# Tuning a nanobody against a DUF5753 domain-containing protein

The target, a DUF5753 domain-containing protein from Thermomonosporaceae, or possibly one domain of it: MGPLRPLNVPAGRHLMAWRTRLGRSTAIRNLDQLAVALQARRYRLVKLYQADELPGRPPLLWVFALGPDEHVRIAVGVRAMLGGGWAYYEAGRGARGYLSSCDNLKHATDQVDGLLKHRMFPSTW

The starting nanobody: QLQLVESGGGLVQAGGSMRLSCAASRNVFLPFMGWHRQAPGKQRELVAKILMDFTVYADSVKGRFTISRDNTKNTVYLQMNSLKVEDTAVYYCAAKPDLDSPRYWGQGTQVTVSS

Predicted structure:
Amino acid sequence: MGPLRPLNVPAGRHLMAWRTRLGRSTAIRNLDQLAVALQARRYRLVKLYQADELPGRPPLLWVFALGPDEHVRIAVGVRAMLGGGWAYYEAGRGARGYLSSCDNLKHATDQVDGLLKHRMFPSTW
Amino acid sequence: QLQLVESGGGLVQAGGSMRLSCAASRNVFLPFMGWHRQAPGKQRELVAKILMDFTVYADSVKGRFTISRDNTKNTVYLQMNSLKVEDTAVYYCAAKPDLDSPRYWGQGTQVTVSS
């Protein structure tokens, strides 16, 4: 948060909703940067960005594992971090879904690649 | 290229049930599949769709119709319960490989609900 604080509790809740709406275009830009990087590695992608297709849902980038089993896949979203900046998260995992700062696109790409490969070929150990 | 084949239509009495099926010809996961319908003299309208893991229903069918699919196949189903005469229409299966692709249509199957 910046140095200015929102007003009382109702104003704070409105501010968080307002920040979420304002962050949608930033989330889509970051997801598209990741999409380009993953597409260069030949991953199949599905972009779920349009609000009219998914009312009330954040934008998501779906990434499918390579090979014949397209049931292995992950959904990536973007969230604002405390203290500024934006991060890629695997959707549906809360804080444990953190992948990388959006400023480190290579690390984010490697994390997604590694997760998909691991889920395709999990250790039997 | 992509072919969609509907089955399960026919004649049913009001209050009855019917299940439609649609199979896609390709062995590729289709993230966007759905059902539309067109009654005589009306425009084709959305009935229900699946967008990855989310479902969307037209208000006129909520609570009566259920869309589902086989997670391992490109087959989508429409379970229609508590059918009304106004549900009479040709029902079309639809699919998109992605949001930027053209929508592909099946040939349609007639559903007729008699009073």
């Amino acid at each position: 948060m910046g140095p200015l604080r929102p007003l009382n509790v109702p104003a704070g809740r409105h501010l968080m909703a307002w920040r979420t709406r304002l962050g949608r275009s930033t989330a889509i830009r970051n997801l598209d940067q990741l999409a380009v990087a993953l597409q260069a590695r030949r991953y199949r992608l599905v972009k779920l960005y349009q609000a009219d297709e998914l009312p009330g849902r954040p934008p998501l980038l779906w990434v499918f594992a390579l090979g014949p089993d397209e049931h292995v896949r992950i959904a990536v979203g973007v969230r604002a971090m405390l203290g500024g900046g934006w991060a890629y998260y695997e959707a549906g995992r809360g804080a444990r879904g953190y992948l990388s700062s959006c400023d480190n696109l290579k690390h984010a790409t490697d994390q997604v690649d590694g997760l998909l490969k691991h889920r395709m070929f999990p250790s039997t150990w | 290229q992509l072919q969609l084949v509907e089955s399960g239509g026919g004649l049913v009495q009001a209050g009855g049930s019917m299940r439609l099926s649609c199979a896609a010809s390709r062995n590729v996961f289709l993230p966007f599949m759905g059902w539309h319908r067109q009654a005589p003299g009306k425009q084709r309208e959305l009935v229900a769709k699946i967008l990855m893991d989310f479902t969307v229903y037209a208000d006129s069918v909520k609570g009566r119709f259920t869309i589902s699919r086989d997670n391992t196949k490109n087959t989508v189903y429409l379970q229609m319960n508590s059918l009304k005469v106004e549900d009479t229409a040709v029902y079309y299966c639809a699919a998109k490989p992605d949001l930027d692709s053209p929508r592909y249509w099946g040939q349609g199957t007639q559903v007729t609900v008699s009073s």

Every structure and binding outcome here was predicted by computer, and none was measured experimentally. Numbering runs sequentially along each chain rather than following an antibody scheme.

The target site combined a hydrophobic strand surface (Val46, Leu48, Trp62, Phe64) with helical Glu53 and the loop residues Leu54 and Arg57. The nanobody's CDR1 and CDR2 loops covered the strands, while its Lys49 formed a salt bridge with target Glu53. Each mutant was built on and compared with the baseline, the best design so far.

## CDR1 and CDR2 against the target's strands and loops

The L51H mutant was predicted to bind more weakly than the baseline. In CDR2, Leu51 had rested against target Glu53 and Leu54. A polar ring may suit that spot less well than a nonpolar chain, though the mutant could not be placed reliably.

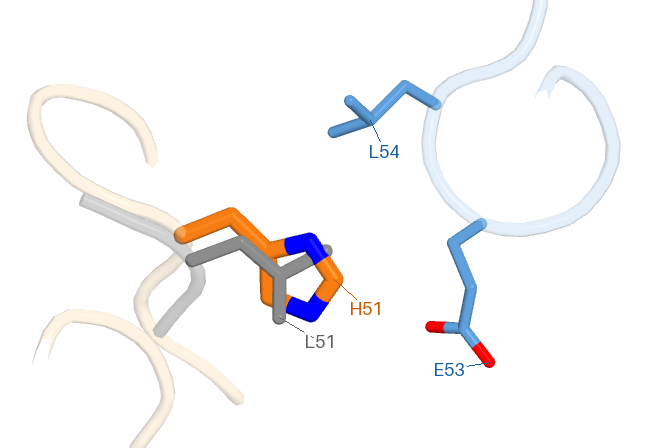
L51H beside target Glu53 and Leu54, with the old side chain gray, the new one orange and target residues blue. Only one of the repeated predictions is pictured each time, with dashes for its possible hydrogen bonds; the text goes by what most predictions agree on, which may be fewer bonds.

Per the model, F29R/L51Y probably lowered affinity. In CDR1, Phe29 had leaned on target Phe64, with backbone hydrogen bonds to target Arg44 and Glu70. Charge here or bulk at binder position 51 could have been responsible, but no dependable complex emerged.

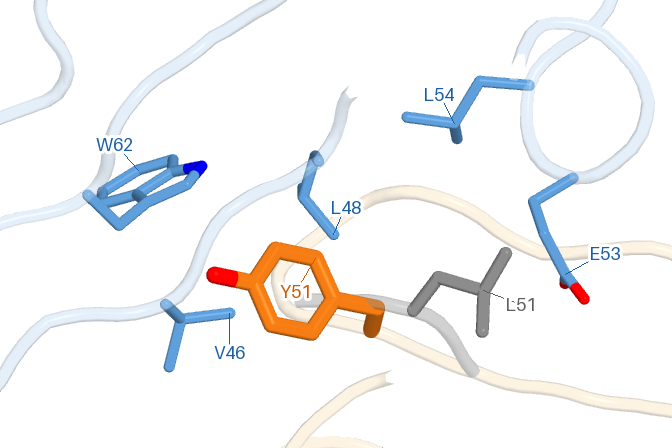
L51Y, overlaid on the baseline pose, near target Leu48, Glu53 and Leu54.

With F29L/V56S in place, predicted binding fell. The binder's Val56 had made no consistent contact, so losing the Phe29 ring was the more obvious suspect. The pairing and an uncertain structure left that unproven.

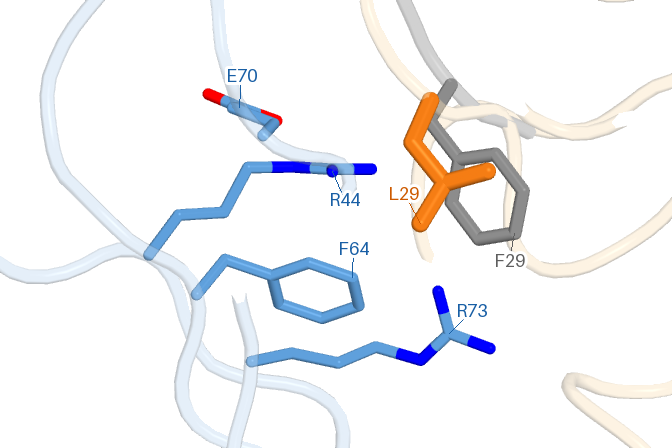
F29L among target Arg44, Phe64, Glu70 and Arg73.

For F29K/M52V, computed affinity dropped below the baseline. The binder's Met52 had spanned target Val46, Leu48, Trp62 and Phe64. Valine has less reach, and lysine replaced an aromatic ring with a charged chain. Either might have hurt, and the binding geometry was unresolved.

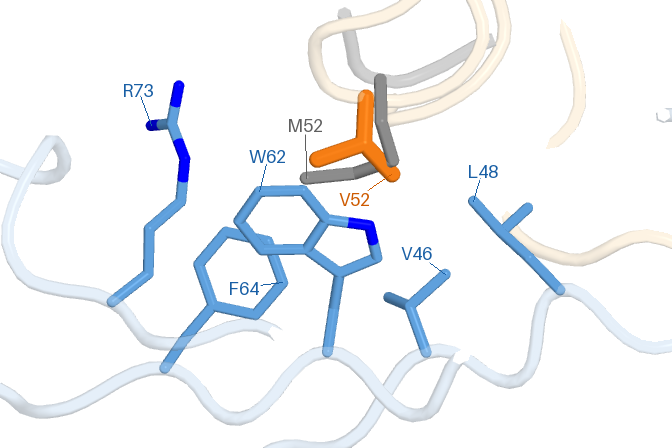
M52V facing target Val46, Leu48, Trp62 and Phe64.

In this binder, F54P/L99G reduced modelled binding. Its Phe54 had lain against target Leu54 and Arg57, and its CDR3 Leu99 against target Glu53. Proline constrains a backbone and glycine loosens it, so loop shape may have suffered along with packing, though no trustworthy structure showed this.

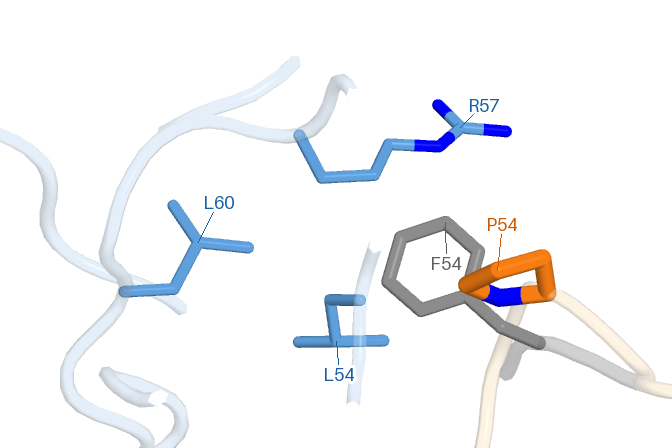
F54P, overlaid on the baseline pose, near target Leu54, Arg57 and Leu60.

F54R was expected to leave binding about as it was. Arginine kept the contacts with target Leu54 and Arg57 and hydrogen-bonded to the backbone of target Pro58. Repulsion between the two arginines may have cancelled that gain.

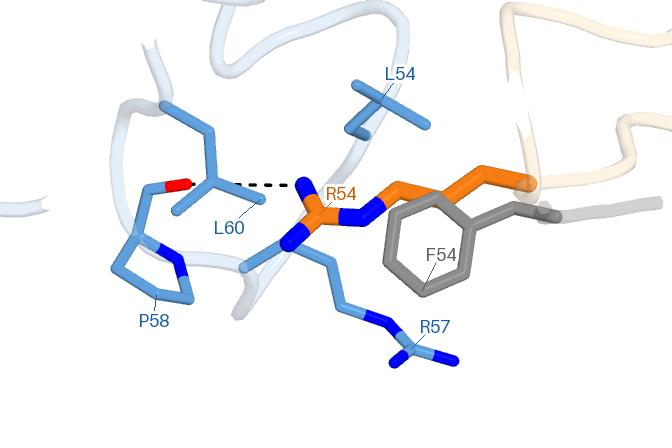
F54R with target Leu54, Arg57, Pro58 and Leu60.

The L51M mutant was predicted to bind on par with the baseline. Methionine, also nonpolar, met target Glu53 and Leu54 as leucine had, although the binder's Asp53 lost touch with target Trp62. The starting design remained the baseline.

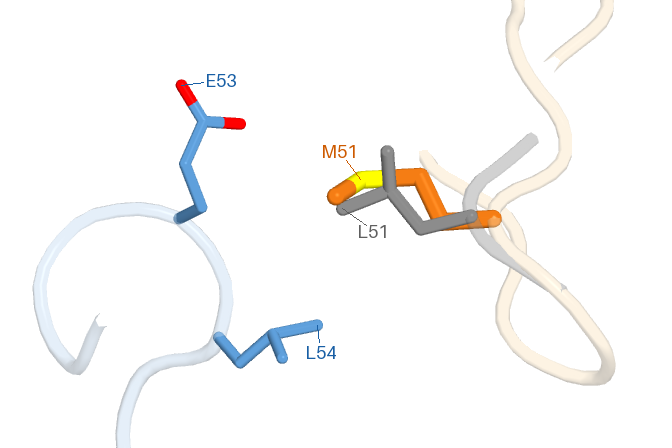
L51M next to target Glu53 and Leu54.

According to the model, M52N probably lowered affinity. A short polar amide was presumably a poor substitute for methionine on the target's hydrophobic strands, although the mutant's own contacts could not be established.

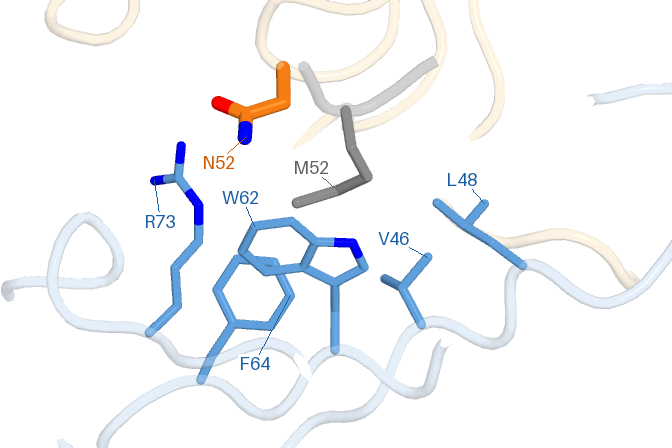
M52N, overlaid on the baseline pose, with target Val46, Leu48, Trp62 and Phe64.

## Around target Glu53 and Arg57

With F32W in place, predicted binding rose sharply. In CDR1, Phe32 had sat on target Val46 and Leu48, whereas tryptophan only grazed target Glu53. Meanwhile the binder's Phe54 reached target Leu48, and its Leu99 reached target Val46. The larger ring may have resettled the neighbouring loops, since its own contacts did not explain so large a gain. This mutant became the baseline.

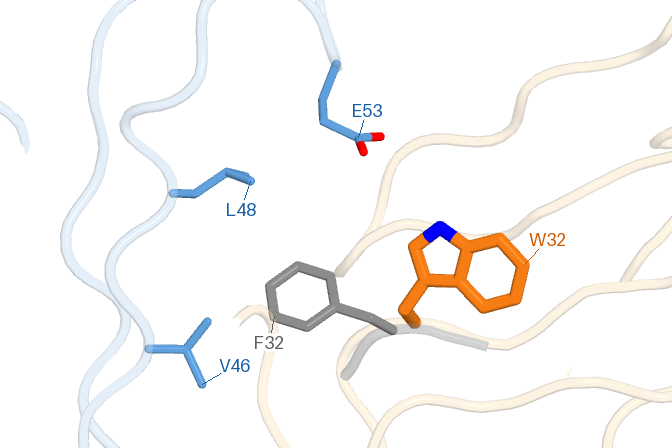
F32W with target Val46, Leu48 and Glu53.

For F54Q/L99M, computed affinity rose above the baseline. The binder's Gln54 gave up phenylalanine's packing with target Leu48, Arg57 and Leu60, but kept target Leu54 and hydrogen-bonded to target Arg57. Its Met99 lay against target Leu48 and Glu53, where leucine had met Val46 and Leu48.

Target Glu53 also gained hydrogen bonds from the binder's Trp32 and, through its backbone, from the binder's Lys49, while binder Asp53 lost its salt bridge to target Arg73. Neither mutation could take sole credit, and both were carried forward.

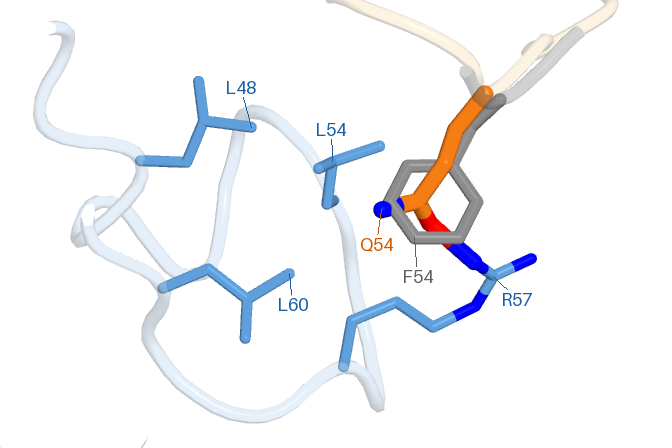
F54Q with target Leu48, Leu54, Arg57 and Leu60.

In this binder, Q54V greatly reduced modelled binding. Valine touched target Leu54 and Arg57, but its side chain could not replace glutamine's hydrogen bond. The binder's Phe29 also lost its links to target Arg44 and Glu70 and met target His71 instead, suggesting that the disturbance spread across the interface.

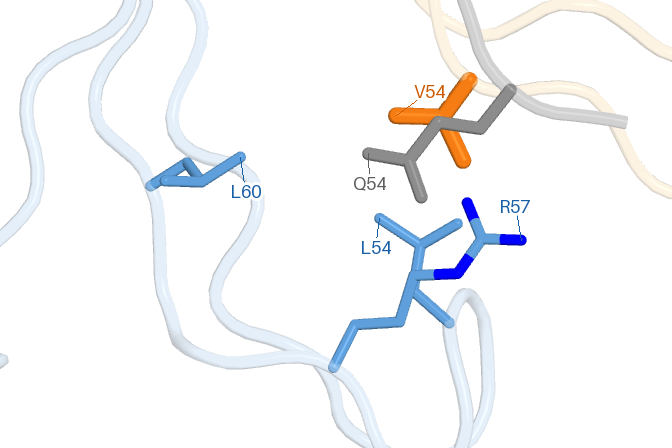
Q54V near target Leu54, Arg57 and Leu60.

## The flanks of the interface

F29K was expected to weaken binding severely. In the baseline, the binder's Phe29 nestled among target Phe64, Glu70 and Arg73. Lysine offered no flat ring and might have been repelled by that arginine, but the model gave no reliable arrangement to check.

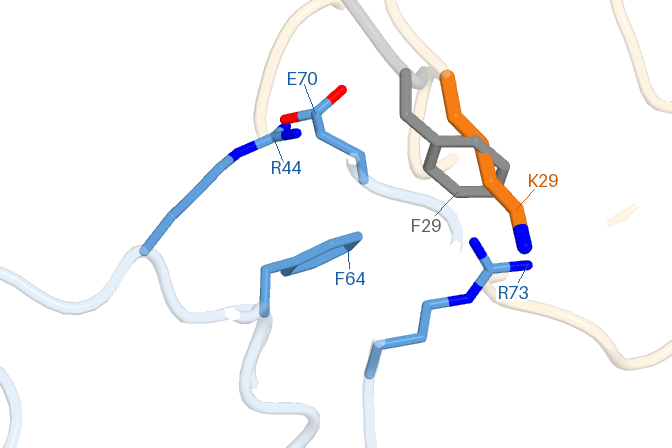
F29K, overlaid on the baseline pose, with target Arg44, Phe64, Glu70 and Arg73.

The R103L mutant was predicted to bind about as well as the baseline. In CDR3, Arg103 had only brushed target Glu53, and leucine made no lasting contact. The charge apparently contributed little, and the mutation was not kept.

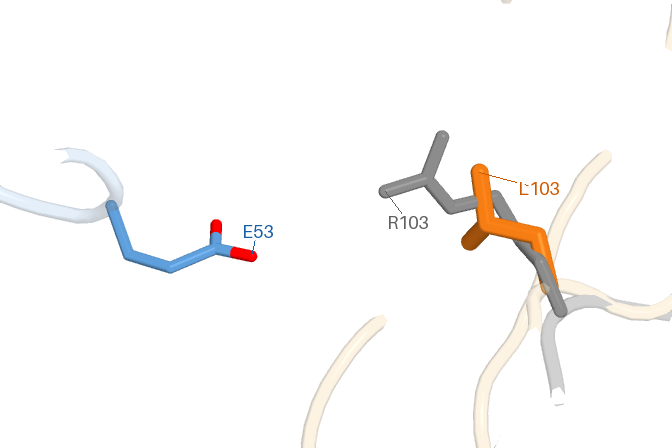
R103L and target Glu53.

Per the model, V56W probably lowered affinity a great deal. The binder's Val56 had lightly touched target Glu53 and Leu54, while tryptophan found no stable partner. Binder Asp53 regained its salt bridge to target Arg73 but left target Trp62, and binder Gln54 came off target Leu54. The bulky ring may have displaced CDR2.

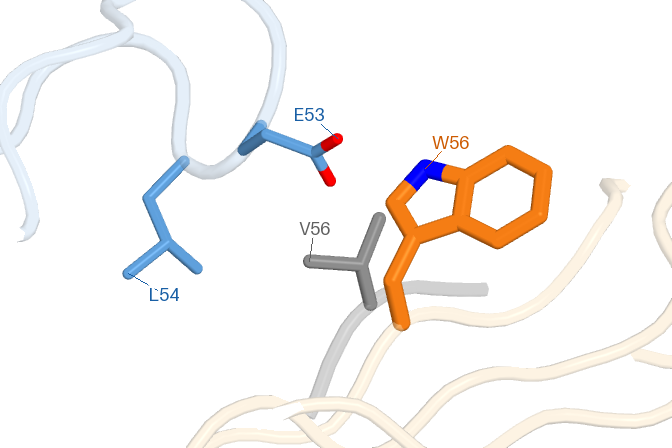
V56W near target Glu53 and Leu54.

With Q54G/V56A in place, predicted binding fell. Both smaller residues merely skimmed the target, and glutamine's hydrogen bond disappeared. Binder Asp53 traded its contact with target Trp62 for a backbone hydrogen bond to target Arg57, and binder Met99 reached target Gln50. These additions apparently did not compensate.

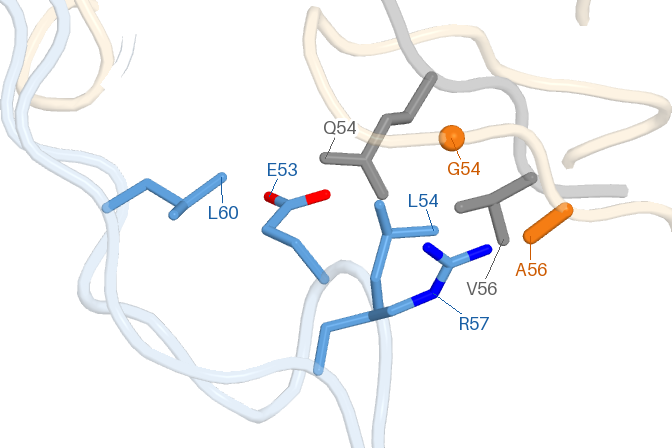
Q54G/V56A with target Glu53, Leu54, Arg57 and Leu60.

## CDR2 and CDR3 over target Leu48

For L51I, computed affinity rose relative to the baseline. Isoleucine touched target Leu48, Glu53 and Leu54, just as leucine had by this stage. The difference lay in CDR3, where Met99 settled against target Gln50 and the binder's Asp100 hydrogen-bonded to it. Branching nearer the backbone may have subtly adjusted how the loops sat. The mutation joined the baseline.

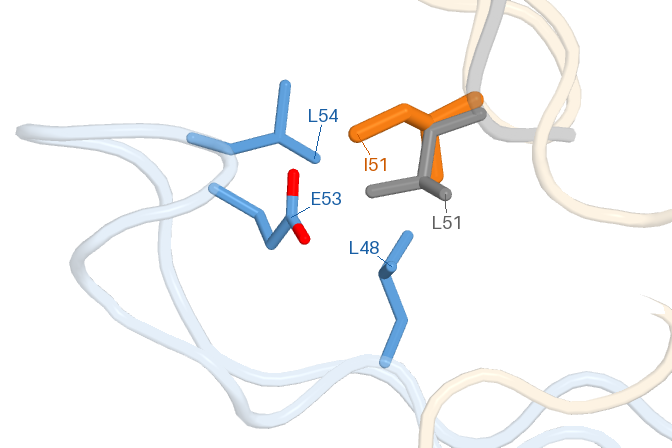
L51I against target Leu48, Glu53 and Leu54.

In this binder, M99L reduced modelled binding. Methionine had stretched across target Leu48, Gln50 and Glu53, whereas the restored leucine met target Val46 and Leu48. The binder's Ile51 also lost target Leu48. This single reversal suggested that methionine's longer, unbranched chain was useful in its own right, and it was retained.

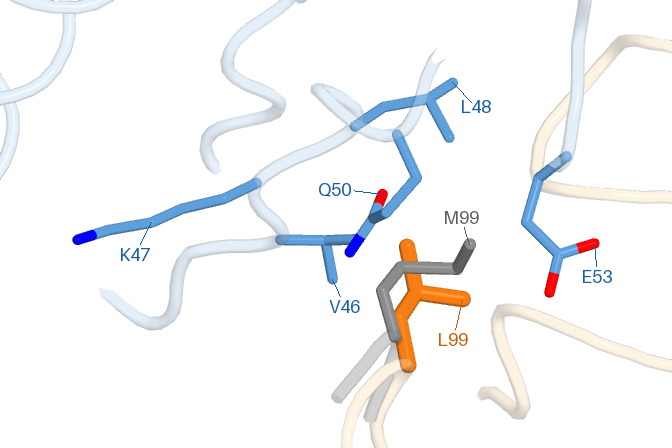
M99L with target Val46, Leu48, Gln50 and Glu53.

## The whole interface

The best design carried F32W/L51I/F54Q/L99M: QLQLVESGGGLVQAGGSMRLSCAASRNVFLPWMGWHRQAPGKQRELVAKIIMDQTVYADSVKGRFTISRDNTKNTVYLQMNSLKVEDTAVYYCAAKPDMDSPRYWGQGTQVTVSS

It was predicted to bind far better than the start, although confidence in its modelled interface was only moderate.

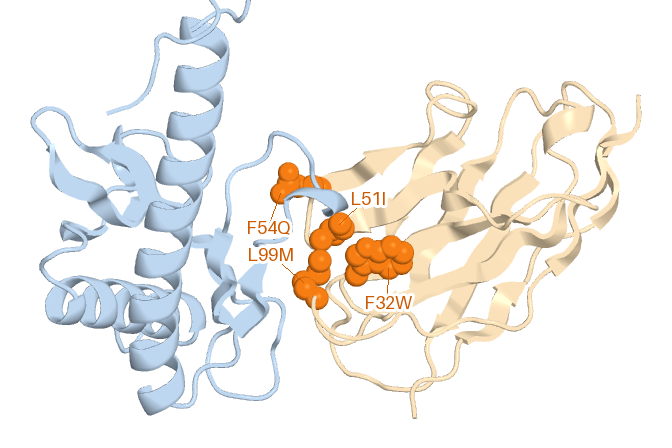
The final complex, with the target pale blue, the binder pale orange and side chains that differ from the start as orange spheres.

The predictions favored hydrophobic cover for the target's strands: aromatic binder Phe29 against target Phe64, and long, flexible binder Met52 across target Val46, Trp62 and Phe64. Over target Leu48, they preferred isoleucine at binder position 51 and methionine at 99, each ahead of leucine.

They also favored polar partners around that patch. Target Glu53 accepted a hydrogen bond from the binder's Trp32, whose introduction gave the largest predicted gain, and formed salt bridges with the binder's Lys49 and Lys96. Target Arg57 paired with binder Gln54, and target Gln50 with binder Asp100.

On the binder, the predictions argued against lysine at 29, histidine at 51, a short polar residue at 52, valine at 54 and a bulky ring at 56, where even a lightly engaged position appeared sensitive to size.